Client: The target is the bacterial divalent-cation tolerance protein CutA: MTNGGPALVVLVTVPSDAQAVELGQRLVDERLAACVNVVPGITSIFMWEGRREEAAETLLLIKTRREGYPALQQRILELHPYSVPEILALAVVEGSPAYLQWVRDSVPVEGR

The starting antibody Fv is: VH: QVQLQESGPGLVKPSETLSLTCTVSGFDITSYILHWVRQAPGKGLEWLGVIVTGGIPHYNTPFTSRLTISVDTSKNQFSLKLSSVTAADTAVYYCAREAPHQRFHWGQGTLVTVSS VL: EIVLTQSPDFQSVTPKEKVTITCRASQSIDKSLHWYQQKPDQSPKLLIKHASTLESGIPSRFSGSGSGTDFTLTINSLEAEDAATYYCQQGYTRPFTFGQGTKLEIK

Structure prediction before any mutation:
């Protein structure tokens, strides 16, 4: 039983600011995330078919708890305009105790 | 290089089930997201549906009662079945793999004719 | 679902002319609008992604513009090889949808 497992910051990119805000609102309303930061104006640079490509996108920084991640990921896959979205979870190794507790309290999970 | 090839019977009788496969070469398909799109002769492109992570399909609304999209990882194949077909279902059927950043690889397409 | 309406349905054009094709969405799709070219017996080919970004390997005579509900594909100085049908497609939300197509023919 992981009582208070690590908080996560989940990185998600979407194609537009409006979609980022809408997704963030849904995740917070559904209590899958404690907080979502929307970071506009990123440039994604990648190789596609042997050529460098660039896309203007928007980044979400999603604060949640590890035990809630499977439900969070599934919901993002349902709502995301891309069928292959960037979803990457980073473990929070340290944080202020009050904030970390607030994250846990904001994301209810089965078995606490 | 990823390659997609649609295959199927070419001719299907009205009221029967149209069955197609999309065979992927070059990679194991467990990480692929695949769309089906069709184009009736002389008409525009029509999105039919997608199969996403975990083999869960999402269908365009007009097709929800007739369309089944599935995956067989042991055969590296995606399948499409469209039941109760009519002449309106005559089309070139494409599979298309979606990659990150909403990039697509299209198959070559296969013509299916619905005729008595 | 989001309906995309293209204009015109077809156009007969002279080489070296400037051609403009429009696509109107039934609701805002921000910049999630893509343009494809399709020649007879071929798969669709991506030209413009996200309203205005030219796909690698596509000639610079192609350009796109627009945001929200109104989008334009422009071909500057049309060439004979540009005879094709052009489709807009939205990737904003599922179900993804296409415009009805614009067929360009060369005189």

What does the site look like?

Consultant: It combines aromatic F46, W48 and Y82, acidic E49, E53 and E57, and a loop through H80 to V84 that offers backbone hydrogen bonds. Heavy CDR-H3 supplies much of the contact. Antibody residues are always marked heavy or light, unmarked ones are CutA's, and numbering is sequential along each chain. All structures and binding effects here are computed, not measured.

Client: How does the first trial, heavy R103K + light R94Q, fare?

Consultant: Predicted binding is far weaker, so the start remains the parent, the design the next trial builds on. Heavy R103 lies against F46 and W48 and forms a salt bridge with E53, while light R94 hydrogen-bonds to S83 and the E78 and H80 backbone. The variant cannot be placed reliably, and either replacement could be responsible.

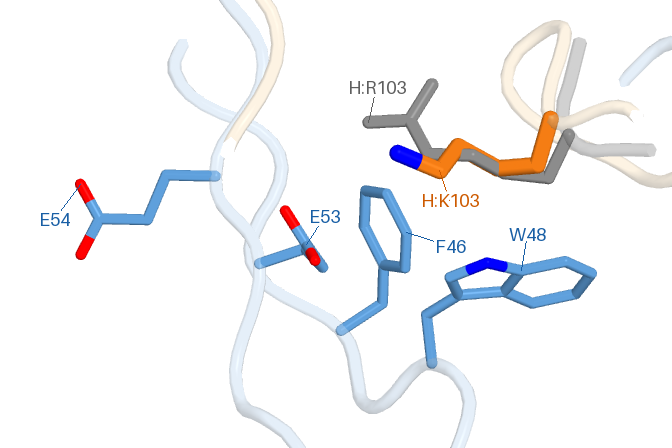
Heavy R103K beside F46, W48 and E53, with the old side chain gray, the new one orange and target residues blue. Each close-up shows one of several predicted models, with close polar atoms joined by dashes; the description keeps to bonds found in a majority of the models.

Client: What about heavy S31N + heavy P100I?

Consultant: The pair comes out ahead in the prediction and becomes the parent. Heavy position 31, in CDR-H1, makes no lasting contact either way. Heavy P100 rests on V84, whereas the isoleucine reaches F46; heavy H101 and light H50 also gain contacts with Y82. A larger hydrophobic residue without proline's backbone restriction may help CDR-H3 settle, though neither replacement is isolated.

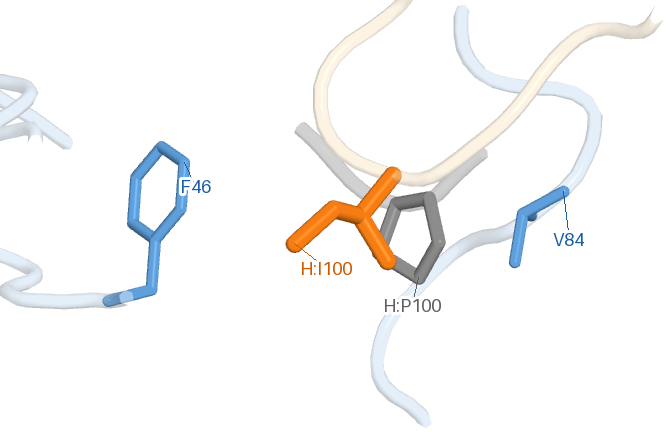
Heavy P100I with F46 and V84.

Client: And heavy I33G + heavy A99S?

Consultant: This is predicted to stabilize the complex, and both carry forward. Heavy position 99 keeps its contact with W48. Glycine gives up most of heavy I33's packing against S83 and V84, but in CDR-H2, heavy V52 now meets S83 and heavy T53 hydrogen-bonds to its backbone. Removing bulk plausibly lets the target loop approach.

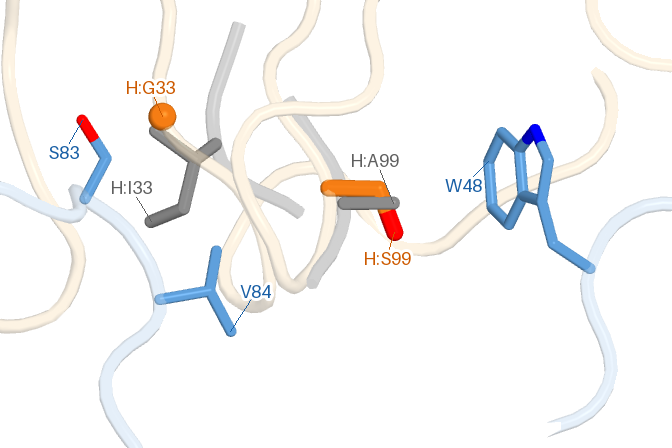
Heavy I33G + heavy A99S with W48, S83 and V84.

Client: What does heavy Q102F + light Y92Q do?

Consultant: It is disfavored by the calculation and dropped. Phenylalanine still lies against Y82 but cannot make heavy Q102's hydrogen bond to the P81 backbone, and heavy T53 loses its bonds to S83. Light position 92 keeps its Q19 contacts, so the heavy replacement seems the likelier cause.

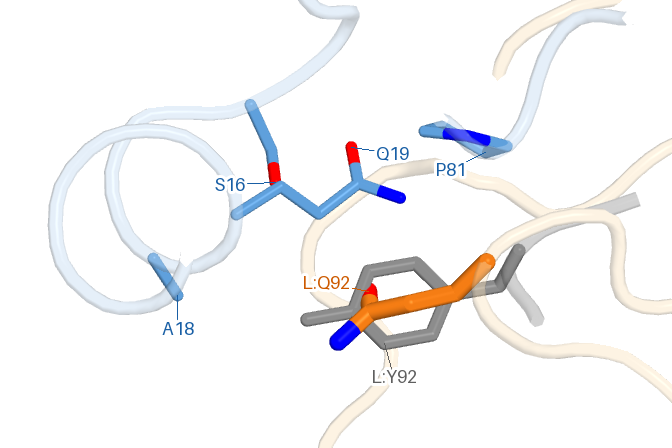
Light Y92Q with S16, A18, Q19 and P81.

Client: How about heavy I56V + heavy Q102G?

Consultant: Predicted binding is weaker, so the parent stays. The shorter valine loses heavy I56's contact with the helix residues L77 and E78. Glycine gives up the P81 hydrogen bond and only grazes Y82, and heavy T53 again lets go of S83. Either truncation could account for the cost.

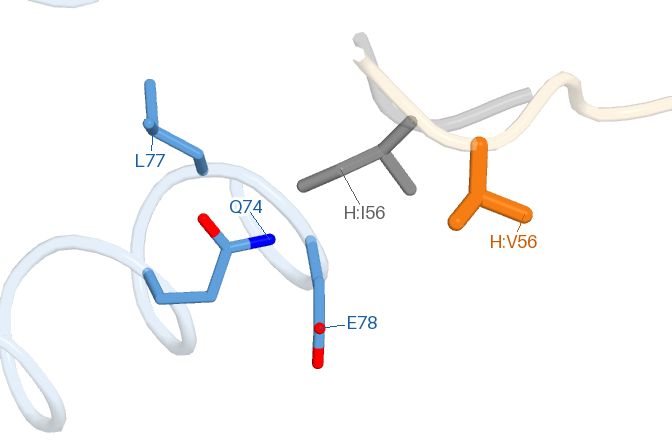
Heavy I56V with Q74, L77 and E78.

Client: What happens with heavy H35Y + light R94S?

Consultant: It comes out far behind in the prediction. Heavy H35 only brushes S83, while light R94 bonds to S83 and the H80 and P81 backbone. No dependable bound structure emerges for the variant. Serine probably cannot span arginine's reach, and tyrosine may crowd the loop.

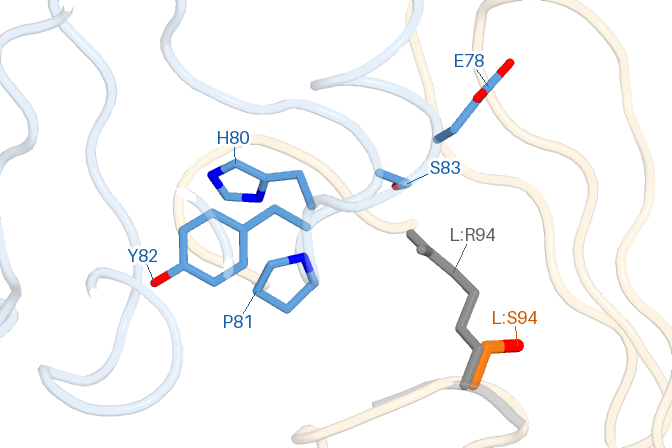
Light R94S with E78, H80, P81, Y82 and S83.

Client: And heavy R103Y alone?

Consultant: That is predicted to destabilize the complex greatly. The arginine's contacts with F46, W48 and E53 disappear, and tyrosine finds no steady partner. Heavy S99 also leaves W48 while heavy Y32 meets it, suggesting that the rigid ring fits poorly and shifts the whole interface.

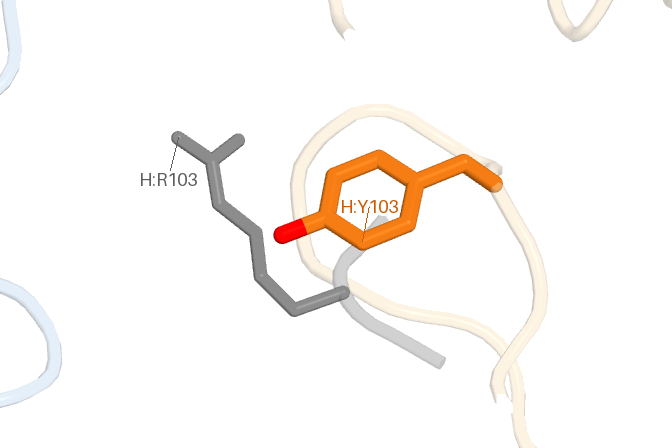
Heavy R103Y, with the old binder overlaid on the new pose.

Client: What of heavy N31L + heavy R103Q?

Consultant: Predicted binding is about unchanged, and the parent stays. Heavy position 31 skims V84 either way. Glutamine loses the E53 salt bridge and F46 contact but rests against W48 and hydrogen-bonds to it. The positive charge therefore looks dispensable when a flexible side chain holds W48.

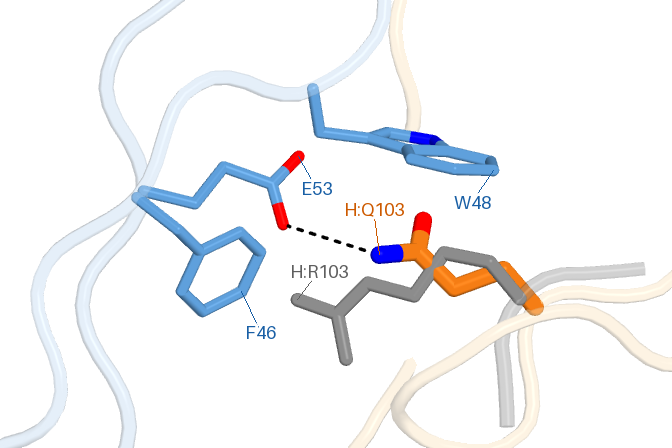
Heavy R103Q with F46, W48 and E53.

Client: What if heavy S99A restores the alanine?

Consultant: The prediction is level, so serine remains. Both residues sit against W48, and the hydroxyl appears to add little. This points to heavy I33G as the source of that earlier pair's gain.

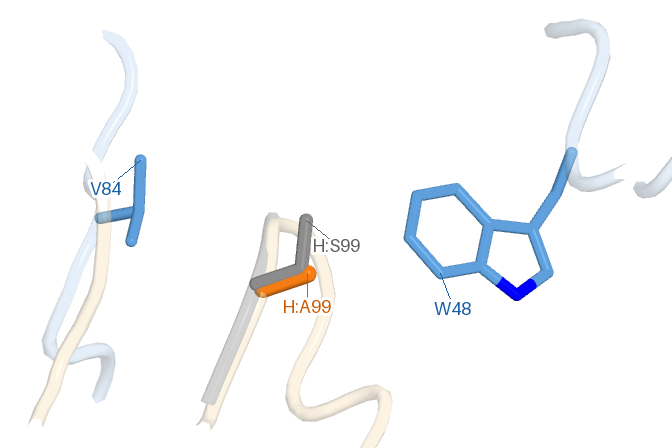
Heavy S99A with W48 and V84.

Client: How does heavy T30N + heavy R103K compare?

Consultant: The calculation has no real preference, and the parent is kept. Heavy position 30 stays off the target, while lysine loses F46 but preserves the W48 contact and E53 salt bridge. Its tolerance here implicates light R94Q in the first trial, although the parent differs.

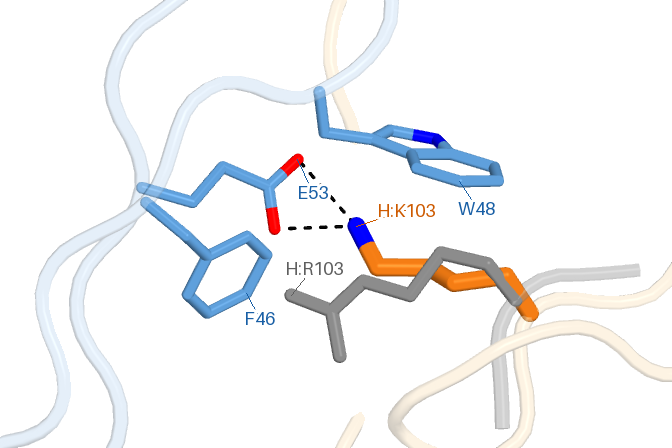
Heavy R103K with F46, W48 and E53.

Client: And heavy E98D + light S32D?

Consultant: This is strongly disfavored by the calculation. Heavy E98 hydrogen-bonds to both the side chain and backbone of S83, and light S32 lies at the edge of P15. The variant has no trustworthy placement. The shorter aspartate may fall short of S83, or the added light-chain charge may be poorly accommodated.

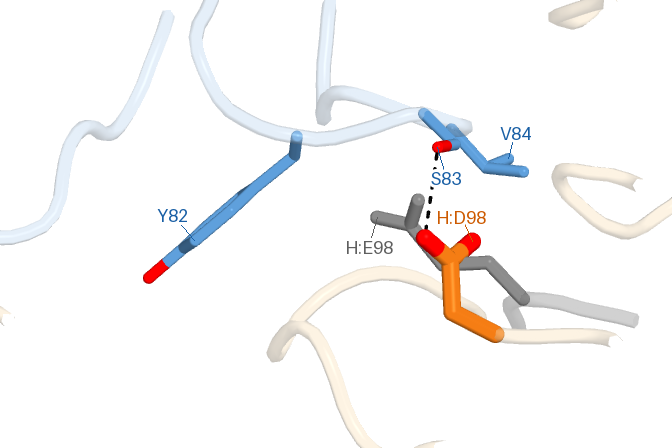
Heavy E98D with Y82, S83 and V84.

Client: What does light G91L, in CDR-L3, give?

Consultant: Predicted binding is stronger, making this the parent. Leucine, like glycine, has only marginal contact with P81, and hydrogen bonds from light S56 to R51 and light R94 to S83 are lost. The contacts do not explain the gain.

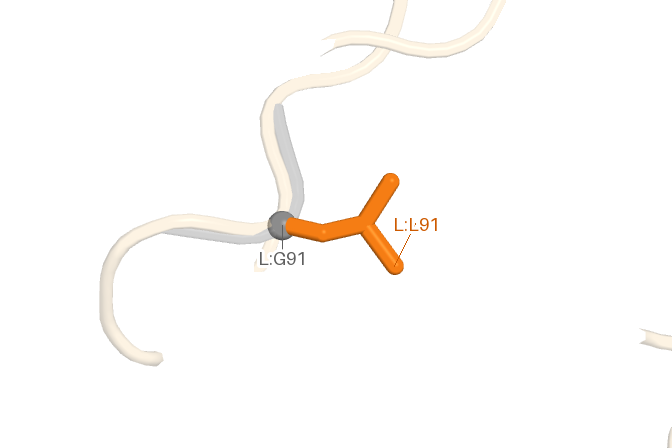
Light G91L in close-up.

Client: How about light F96M, in the same loop?

Consultant: It roughly ties in the prediction and is not kept. Phenylalanine's faint contact with P81 disappears, and light R94 regains its bond to S83. The ring seems to contribute little directly.

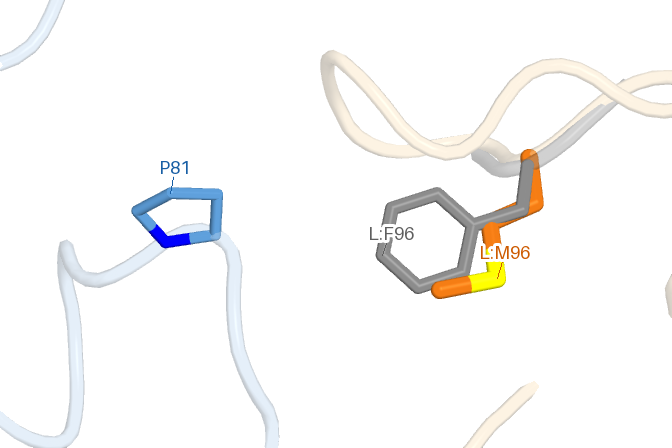
Light F96M with P81.

Client: What follows from heavy F104I + light Y92E?

Consultant: The pair is predicted to destabilize the complex and is set aside. Glutamate keeps the Q19 contacts and adds a hydrogen bond there. Isoleucine loses heavy F104's glancing contact with W48, and heavy H105 leaves W48 too. Altered CDR-H3 support or the new charge could be the cost.

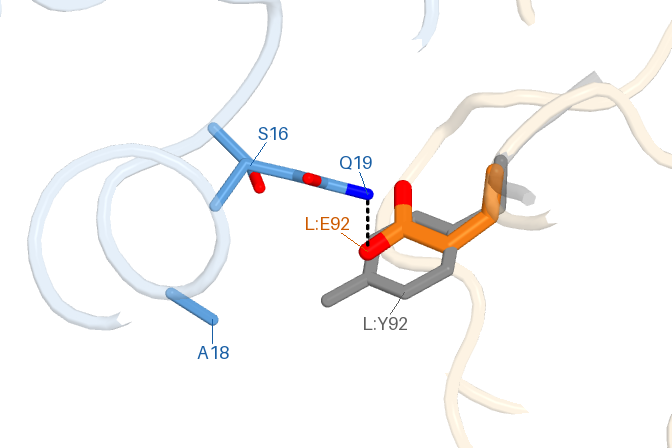
Light Y92E with S16, A18 and Q19.

Client: And heavy H105R?

Consultant: Predicted binding hardly moves, so histidine stays. Its W48 contact and hydrogen bond to E49 give way to a salt bridge with E49, and heavy I100 gains contact with F46. These changes may offset each other.

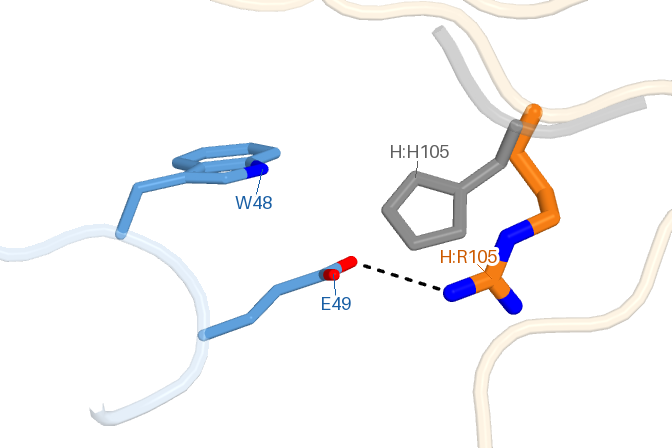
Heavy H105R with W48 and E49.

Client: What about heavy N31Y?

Consultant: It is neither favored nor disfavored by the calculation, and the parent stands. Tyrosine, like asparagine, scarcely reaches V84, which fits a tolerant, peripheral position. Light R94 gains a bond to the Y82 backbone without evident benefit.

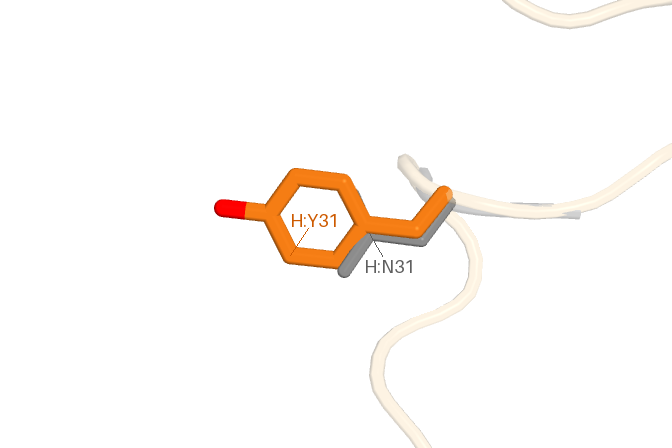
Heavy N31Y in close-up.

Client: Which design is best overall?

Consultant: The one carrying heavy S31N + heavy I33G + heavy A99S + heavy P100I + light G91L. Its predicted binding is far stronger than the start's, and its interface is modelled with confidence.

Its sequence is: VH: QVQLQESGPGLVKPSETLSLTCTVSGFDITNYGLHWVRQAPGKGLEWLGVIVTGGIPHYNTPFTSRLTISVDTSKNQFSLKLSSVTAADTAVYYCARESIHQRFHWGQGTLVTVSS VL: EIVLTQSPDFQSVTPKEKVTITCRASQSIDKSLHWYQQKPDQSPKLLIKHASTLESGIPSRFSGSGSGTDFTLTINSLEAEDAATYYCQQLYTRPFTFGQGTKLEIK

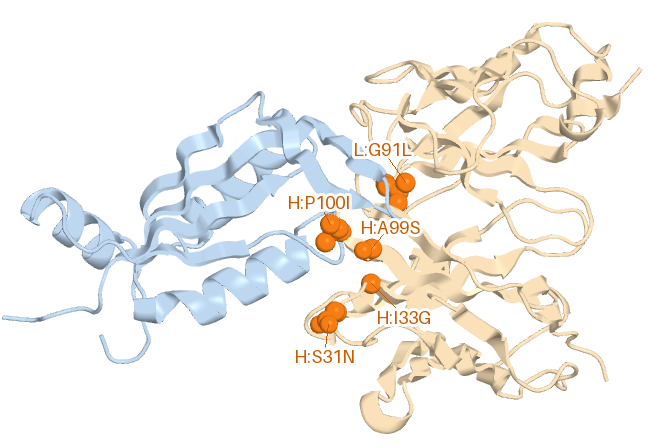
The final complex, with CutA pale blue, the antibody pale orange and side chains that differ from the start as orange spheres.

Client: So what does this target want from a binder?

Consultant: The predictions favor long polar side chains that hydrogen-bond to the loop around P81 and S83: heavy E98, heavy Q102 and light R94, although all were changed only in pairs. Glycine at heavy 33 apparently makes room for heavy V52 and heavy T53 to join them.

They also favor a design with hydrophobic heavy I56 against L77 and E78, heavy I100 against V84, and heavy H101 spanning F46, Y82 and E57. Leucine at light 91 helps for unclear reasons. Heavy 103 suits a flexible polar residue against W48, whether arginine, lysine or glutamine.

The calculations argue against tyrosine at heavy 103, restoring bulk at heavy 33, shortening the loop's hydrogen-bond partners, and the pairs heavy Q102F + light Y92Q and heavy F104I + light Y92E. An added hydrogen bond or salt bridge does not by itself ensure stronger predicted binding.